Designing a minibinder for a phosphopantetheine attachment site

The target was a phosphopantetheine attachment site from Alphaproteobacteria.

Target sequence: MPAHDLTPRRCWDALLEAVTEILDDLGEEPGDMTRQTQINADLGLSSVEAIHLAITLENRLHIALRFEDLAVRDGDYVDDLALGEIHDFVLKSADIAVEAE

Starting binder sequence: SEEEEEEALYRRKLRIILKFKKAYRSLDRRRKEAKKNGDEEGREEVKEEVEEVMEDVKEEIEELENDPKYKSFVRLLKLALKFFKKLLKKLN

The predicted pose of the binder on its target:
């Protein structure tokens, strides 16, 4: 049922809300965030903070994410992730959940 | 209720991750400072604390690995362990 209300816009908004929440915990305010914004290089989020982001997205969107599939390539960690890459991954994950119904 | 159980599950996962997130950020900052200052004693202290945190992550994995409700979260804990292992390598 989670995909009934999910649109690309809602997923994007949830992503921005989650990132904003994490930055607020660090005492940071987000600037303009775009698809090209890098979570480490531009926002200062560490690798474990990306895990925090994944858990928050799963909860807000009521979906399951295999976040390790995004974060690990060829047995090694990606150096950074753009918000657009995360958004695309969320959309793909949500579509898979719809098909499983 | 299922909503209360889902919220409790999320809050437990969040509490665990926030603890490890805070530890990682603190240890990585202290590693960089020790390296900058040539502080060998500081480097060894950070290394020991990284090893202790890694044991804590392993304990969480062992506690949760057989619970289907935490299957996805256990995968994330294993990923966090890899991040701490990489941090440990920088201290050797």
């Amino acid at each position: 049922m989670p995909a009934h209300d999910l649109t690309p816009r809602r997923c994007w908004d949830a992503l921005l809300e989650a990132v904003t929440e994490i930055l607020d915990d660090l005492g940071e305010e987000p600037g303009d965030m775009t698809r090209q914004t890098q979570i480490n290089a531009d926002l200062g989020l560490s690798s474990v903070e990306a895990i925090h982001l994944a858990i928050t997205l799963e909860n807000r969107l009521h979906i399951a994410l295999r976040f390790e599939d995004l974060a690990v390539r060829d047995g090694d960690y990606v150096d950074d992730l753009a918000l657009g890459e995360i958004h695309d991954f969320v959309l793909k994950s949500a579509d898979i959940a719809v098909e499983a119904e | 209720s299922e909503e209360e159980e889902e919220e409790a599950l999320y809050r437990r996962k969040l509490r665990i991750i926030l603890k490890f997130k805070k530890a990682y950020r603190s240890l990585d900052r202290r590693r960089k400072e020790a390296k900058k200052n040539g502080d060998e004693e500081g480097r060894e202290e950070v290394k020991e604390e990284v090893e202790e945190v890694m044991e804590d992550v392993k304990e969480e994995i062992e506690e949760l690995e057989n619970d289907p409700k935490y299957k996805s979260f256990v995968r994330l804990l294993k990923l966090a362990l890899k991040f701490f292992k990489k941090l440990l390598k920088k201290l050797n």

Every structure and binding outcome here was computed, and none was measured.

Step 1. Changing F to G at position 20, in the binder's first helix, gave a weaker predicted binder than the starting design. Both residues only grazed target V48, though binder S72 lost its hydrogen bond to target E58. Glycine may have loosened the helix or left a gap in the binder's own packing.

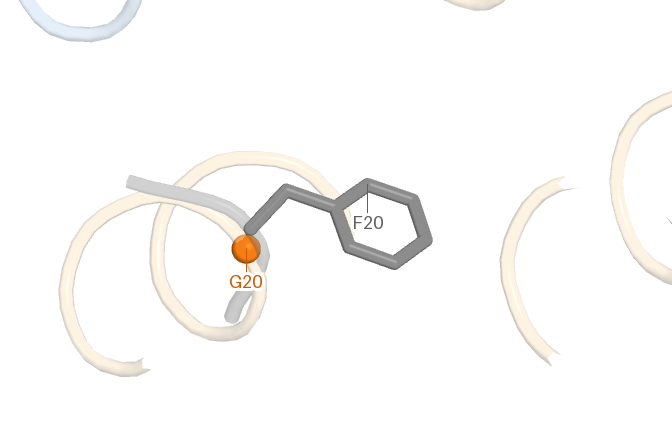
F to G at binder position 20, with the old side chain in gray and the new residue in orange; target residues, blue in these close-ups, are too distant to appear. Throughout, dashed lines are the polar contacts of just the one model drawn; a bond that most other predictions lack is treated as absent in the text.

Step 2. With Y to F at position 10, also in the first helix, the design was predicted to bind about as well as before, and Y10 stayed. Either ring lay against target I55, T56 and N59, suggesting that the hydroxyl added little.

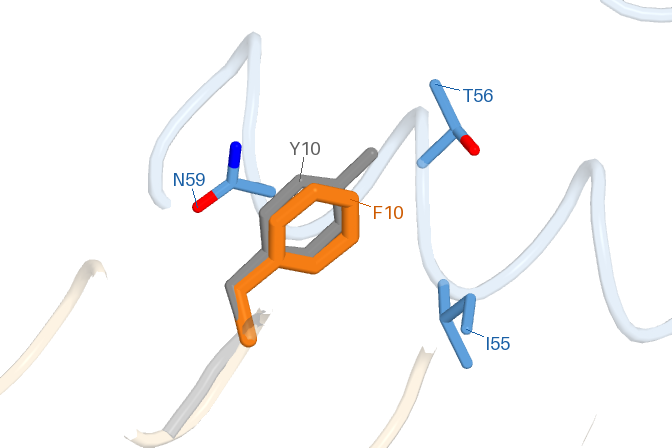
Y to F at binder position 10, with target I55, T56 and N59.

Step 3. R to E at position 75, in the third helix, seemed to leave predicted complex formation unaffected and was not kept. Arginine had formed a salt bridge with target E68 while sitting near the positive R66. Glutamate still touched E68 but now faced a like charge there, and binder Y10 lost contact with target T56. The salt bridge was apparently dispensable.

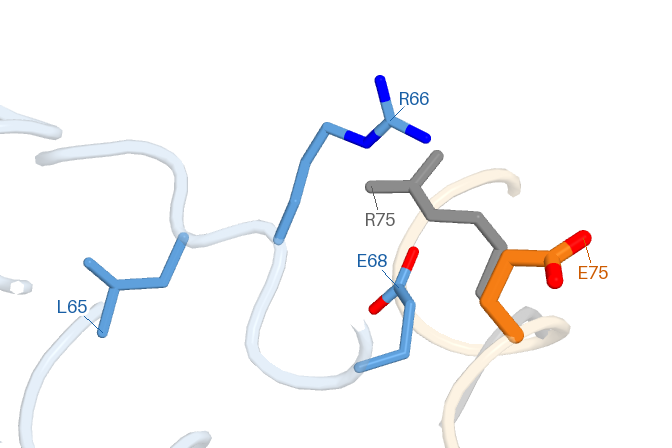
R to E at binder position 75, with target L65, R66 and E68.

Step 4. The binder with S to Y at position 72, in the third helix, was a weaker predicted hit than the working design. Serine's hydrogen bond to target E58 gave way to a ring resting on target A64, and binder R75 stopped packing against target R66. A small polar residue probably fitted this spot more easily.

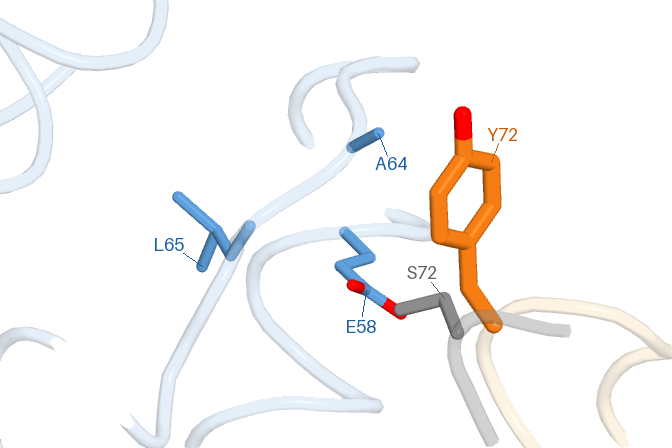
S to Y at binder position 72, with target E58, A64 and L65.

Step 5. After Y to F at position 24, in the first helix, predicted binding was about the same, so Y24 remained. Both rings covered target S46 and V48, and binder K21 picked up some packing against target H52. The hydroxyl looked optional.

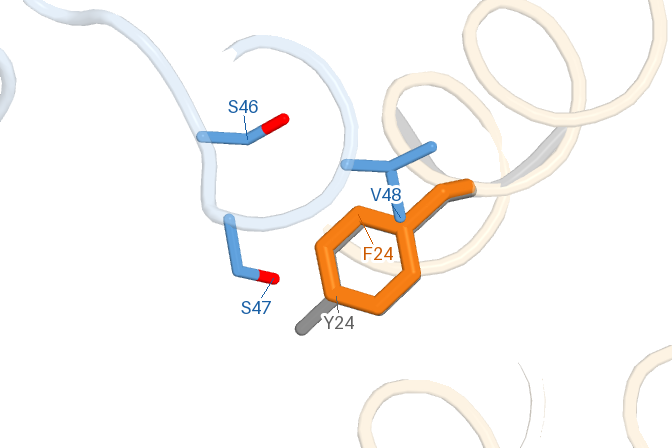
Y to F at binder position 24, with target S46, S47 and V48.

Step 6. K to Y at position 21, in the first helix, strongly disfavored complex formation in the prediction. Lysine had lain against target E49 and hydrogen-bonded to H52. The variant could not be placed reliably on the target, so its contacts were unknown, but a bulky ring may have been hard to accommodate.

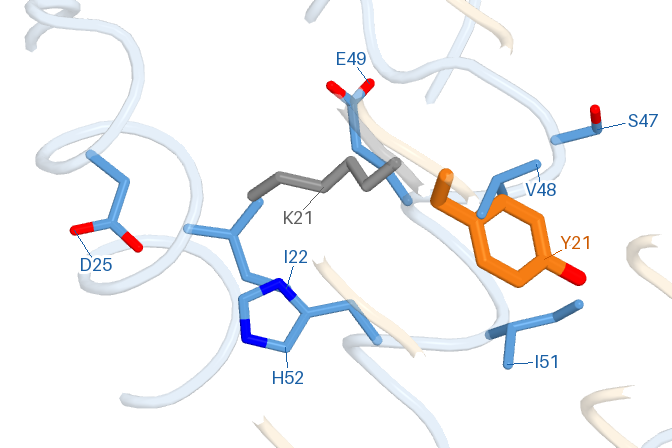
K to Y at binder position 21, laid onto the earlier design's pose, with target residues including V48, E49 and H52.

Step 7. F to L at position 20 produced a predicted binder comparable to the working design and was not adopted. Like phenylalanine, leucine only brushed target V48. Together with the glycine result, this suggested that the position needed some hydrophobic bulk, perhaps to support the binder itself.

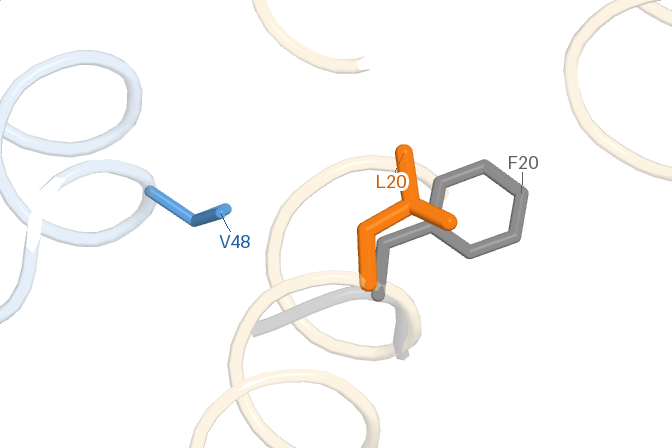
F to L at binder position 20, with target V48.

Step 8. With F to Y at position 73, in the third helix, the design was expected to bind far worse. The ring still met target I55, and binder L18 and K21 gained packing against H52. However, the binder lost its Y10 contact with T56, its I17 contact with H52 and its S72 hydrogen bond to E58. A hydroxyl in greasy surroundings may have shifted the fit.

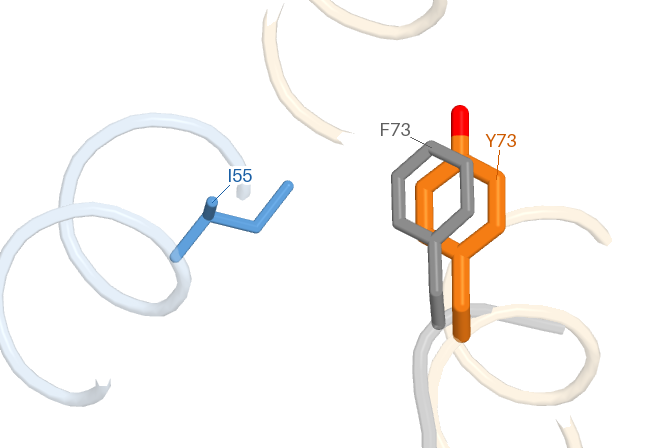
F to Y at binder position 73, with target I55.

Step 9. Y to N at position 10 sharply disfavored the modelled complex. Asparagine reached only target N59, giving up I55 and T56. Binder L14 also left target H52, although L18 and K21 now packed there. Since phenylalanine had been tolerated, the broad ring was probably what mattered.

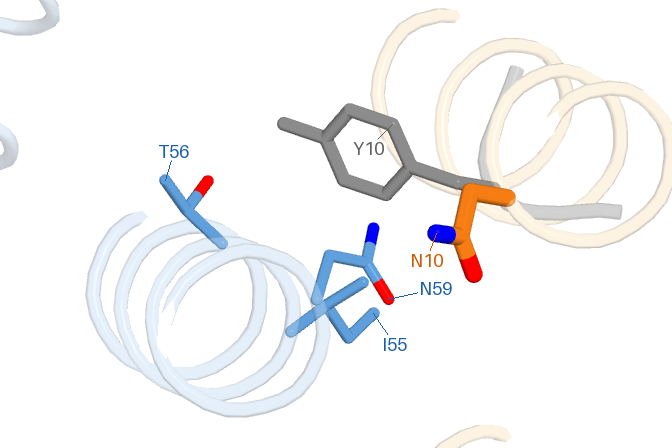
Y to N at binder position 10, with target I55, T56 and N59.

Step 10. The binder with K to L at position 82, in the third helix, was a comparable predicted hit, and K82 stayed. Neither residue touched the target consistently, which likely explained why removing the charge mattered so little.

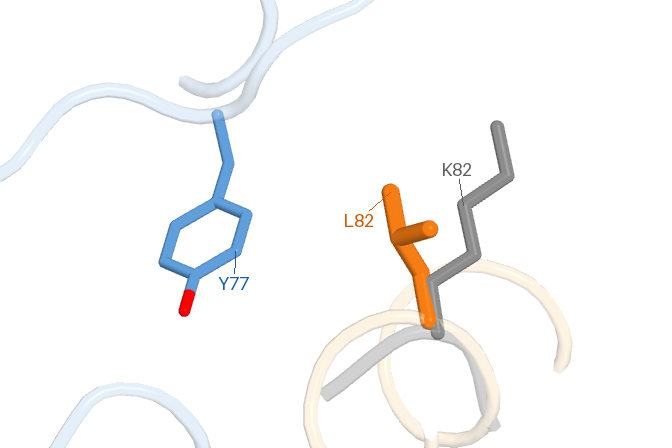
K to L at binder position 82, with target Y77.

Step 11. After K to M at position 21, the design was predicted to bind worse. Methionine settled against target V48 and I51, abandoning E49 and the hydrogen bond to H52. Binder L18 gained contact with H52, while I17 lost it and F83 lost target V48. Hydrophobic packing apparently could not replace the polar link.

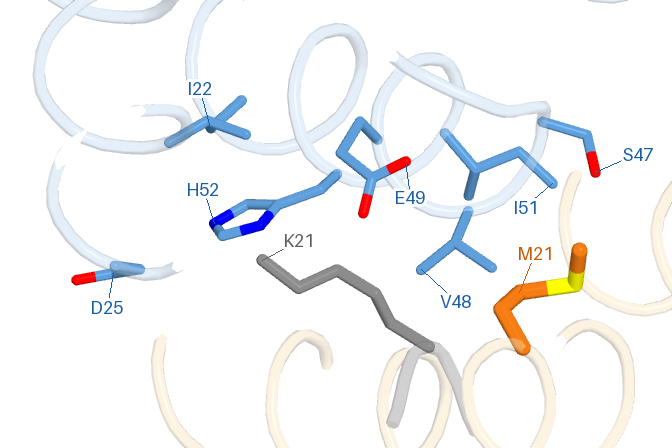
K to M at binder position 21, with target residues including V48, E49, I51 and H52.

Step 12. L to F at position 14, in the first helix, weighed heavily against complex formation in the model. Both residues packed against target H52, and binder Y10 lost its contact with target T56. The larger ring may have crowded the site, but the contacts did not explain so large a drop.

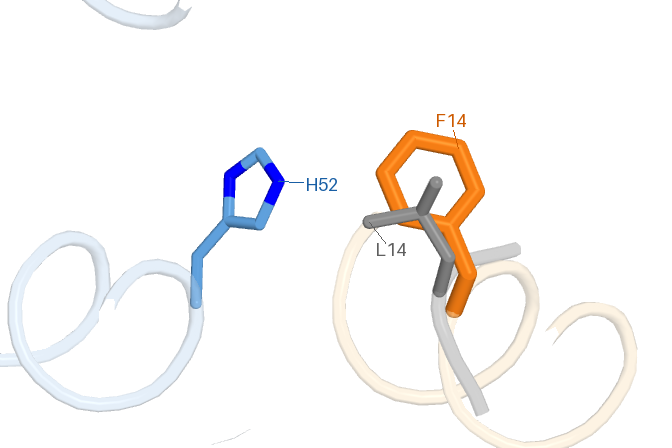
L to F at binder position 14, with target H52.

Step 13. K to E at position 21 gave a stronger predicted binder, which became the working design. Glutamate kept the hydrogen bond to target H52 and still lay against E49, despite their like charges. Binder I17 gained target V48 and L18 gained H52, while the binder's S72 bond to E58, R75 packing on R66 and F83 contact with V48 disappeared. A carboxylate may have been a better partner for histidine, outweighing the repulsion.

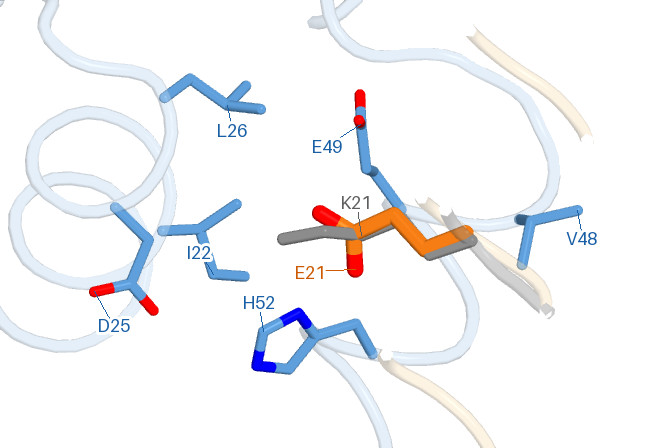
K to E at binder position 21, with target residues including V48, E49 and H52.

Step 14. With K to Q at position 86, in the third helix, expected binding matched that of the new working design, and K86 remained. Both side chains only skimmed target Y77, and binder F83 regained target V48. The charge seemed to contribute little at this stage.

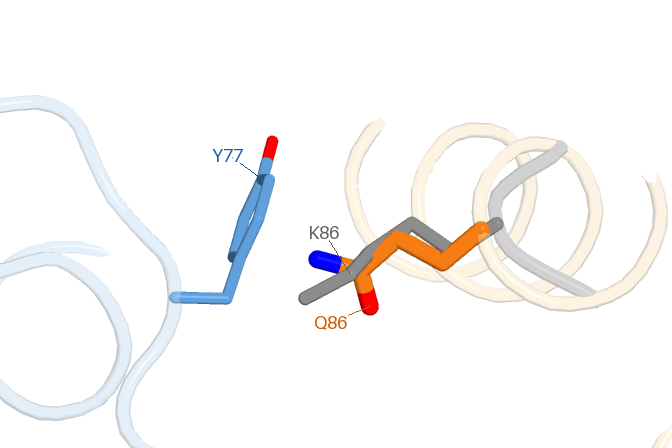
K to Q at binder position 86, with target Y77.

Step 15. E to H at position 21 strongly disfavored the predicted complex. Histidine lost the contact with target E49 and the bond to H52, barely reaching V48, and binder I17 lost V48 too. As with tyrosine, a ring seemed a poor substitute for a flexible polar side chain.

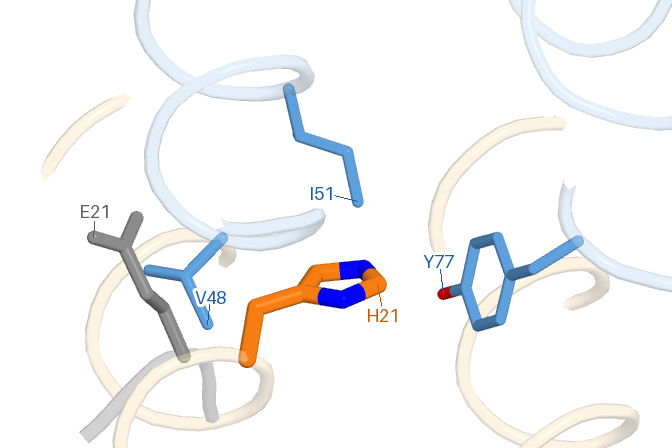
E to H at binder position 21, with the old binder laid onto the new pose and target V48, I51 and Y77 shown.

Step 16. The binder with F to I at position 83, in the third helix, was a stronger predicted hit and became the working design, with E21 retained. Isoleucine kept target S47, I51 and Y77 and added V48. Binder R25 gained packing on E49, S72 recovered its bond to E58, and R75 again met R66. The smaller, branched side chain may have let the helices seat more snugly.

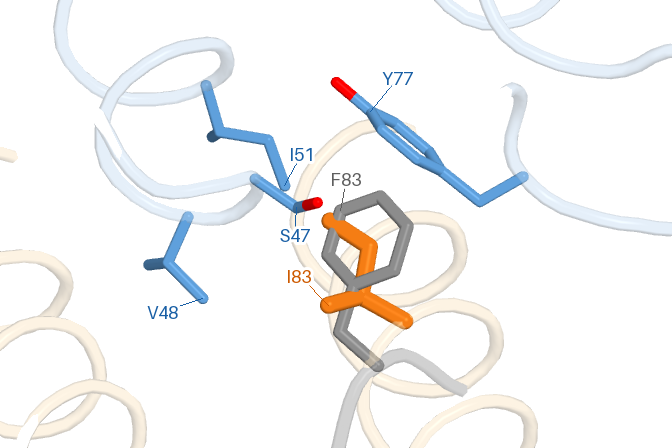
F to I at binder position 83, with target S47, V48, I51 and Y77.

Step 17. With Y to F at position 24, now alongside E21 and I83, the design was predicted to bind about the same, so Y24 stayed. Packing against target S46 and V48 persisted, again suggesting that the ring did the work.

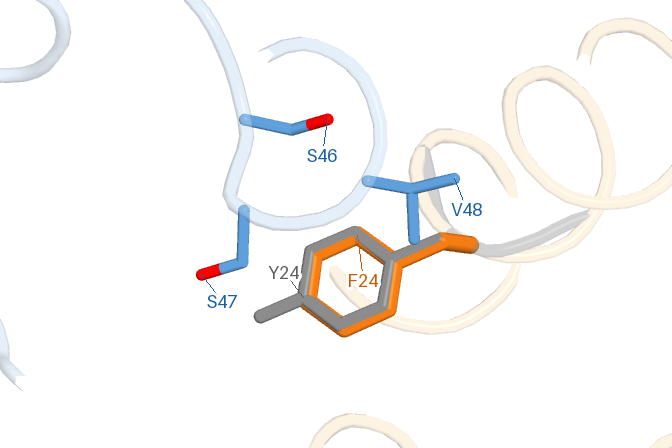
Y to F at binder position 24 in the updated design, with target S46, S47 and V48.

Step 18. R to F at position 75 greatly disfavored complex formation in the model. Phenylalanine packed against target F67, E68 and Y77, giving up the E68 salt bridge, the R66 contact and a hydrogen bond to the L65 backbone. Binder K13, L14 and S72 found new contacts, but Y10, I17 and L18 each lost ground. Since glutamate had been tolerated earlier, the likelier problem was a hydrophobic ring rearranging the interface.

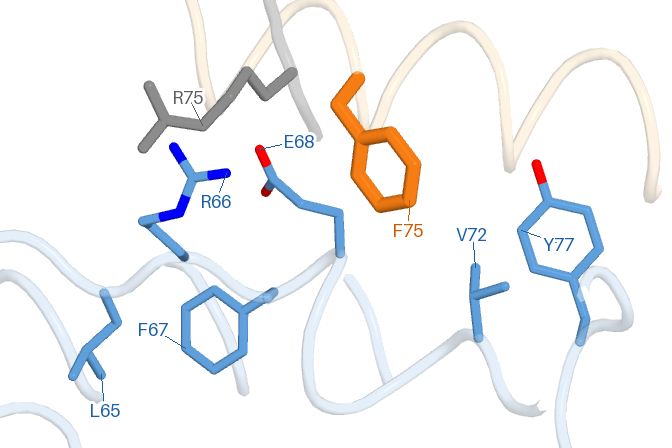
R to F at binder position 75, with target residues including R66, F67, E68 and Y77.

Step 19. L to E at position 79, in the third helix, gave a weaker predicted binder and was dropped. Leucine had nestled among target I51, F67, E68 and Y77, whereas glutamate touched only E68. Binder K82 also lost target V72, and I83 lost I51. A negative charge probably suited neither the hydrophobic patch nor its acidic neighbor.

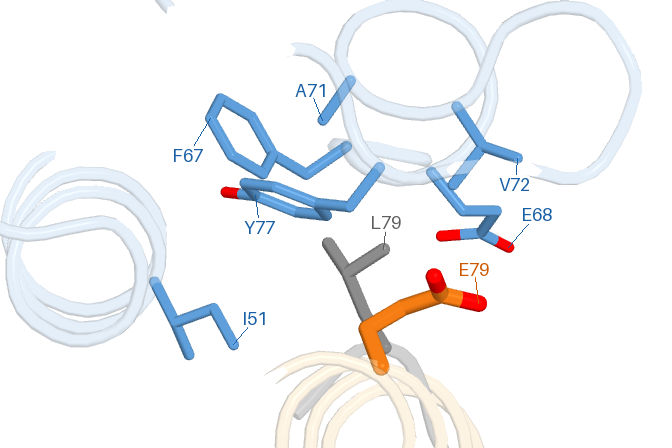
L to E at binder position 79, with target residues including I51, F67, E68 and Y77.

The best design came from step 16 and carried K to E at position 21 and F to I at position 83. It had a confidently modelled interface and was predicted to bind far better than the starting design.

Final binder sequence: SEEEEEEALYRRKLRIILKFEKAYRSLDRRRKEAKKNGDEEGREEVKEEVEEVMEDVKEEIEELENDPKYKSFVRLLKLALKIFKKLLKKLN

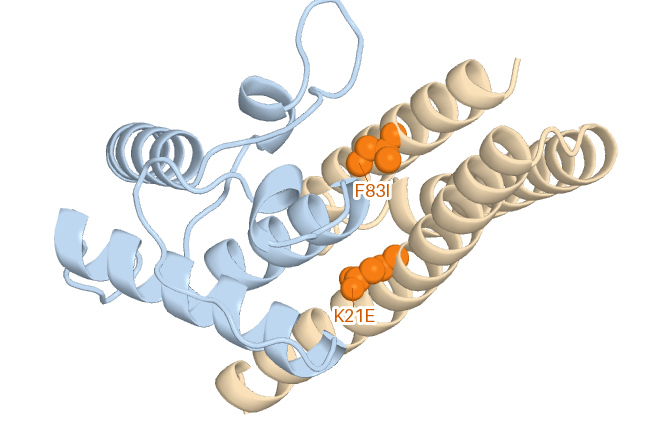
The final complex, with the target in pale blue, the binder in pale orange and the side chains that differ from the start as orange spheres.

For this target, the predictions favored hydrophobic coverage of V48, I51 and I55 from the binder's first and third helices. Binder I17, F73, L76, L79 and I83 supplied much of it, although positions 17 and 76 were never varied. Isoleucine was preferred to phenylalanine at 83, either Y or F served at 10 and 24, and position 20 accepted F or L.

Around target H52, the models favored leucine at binder position 14 and a flexible hydrogen-bonding residue at 21, with glutamate the best tried. Near target E58 and E68, they preferred serine to tyrosine at 72 and accepted either charge at 75. The changes they disfavored were aromatic rings at 14, 21, 72 and 75, methionine at 21, glycine at 20, asparagine at 10, a hydroxyl on the ring at 73 and an acid at 79.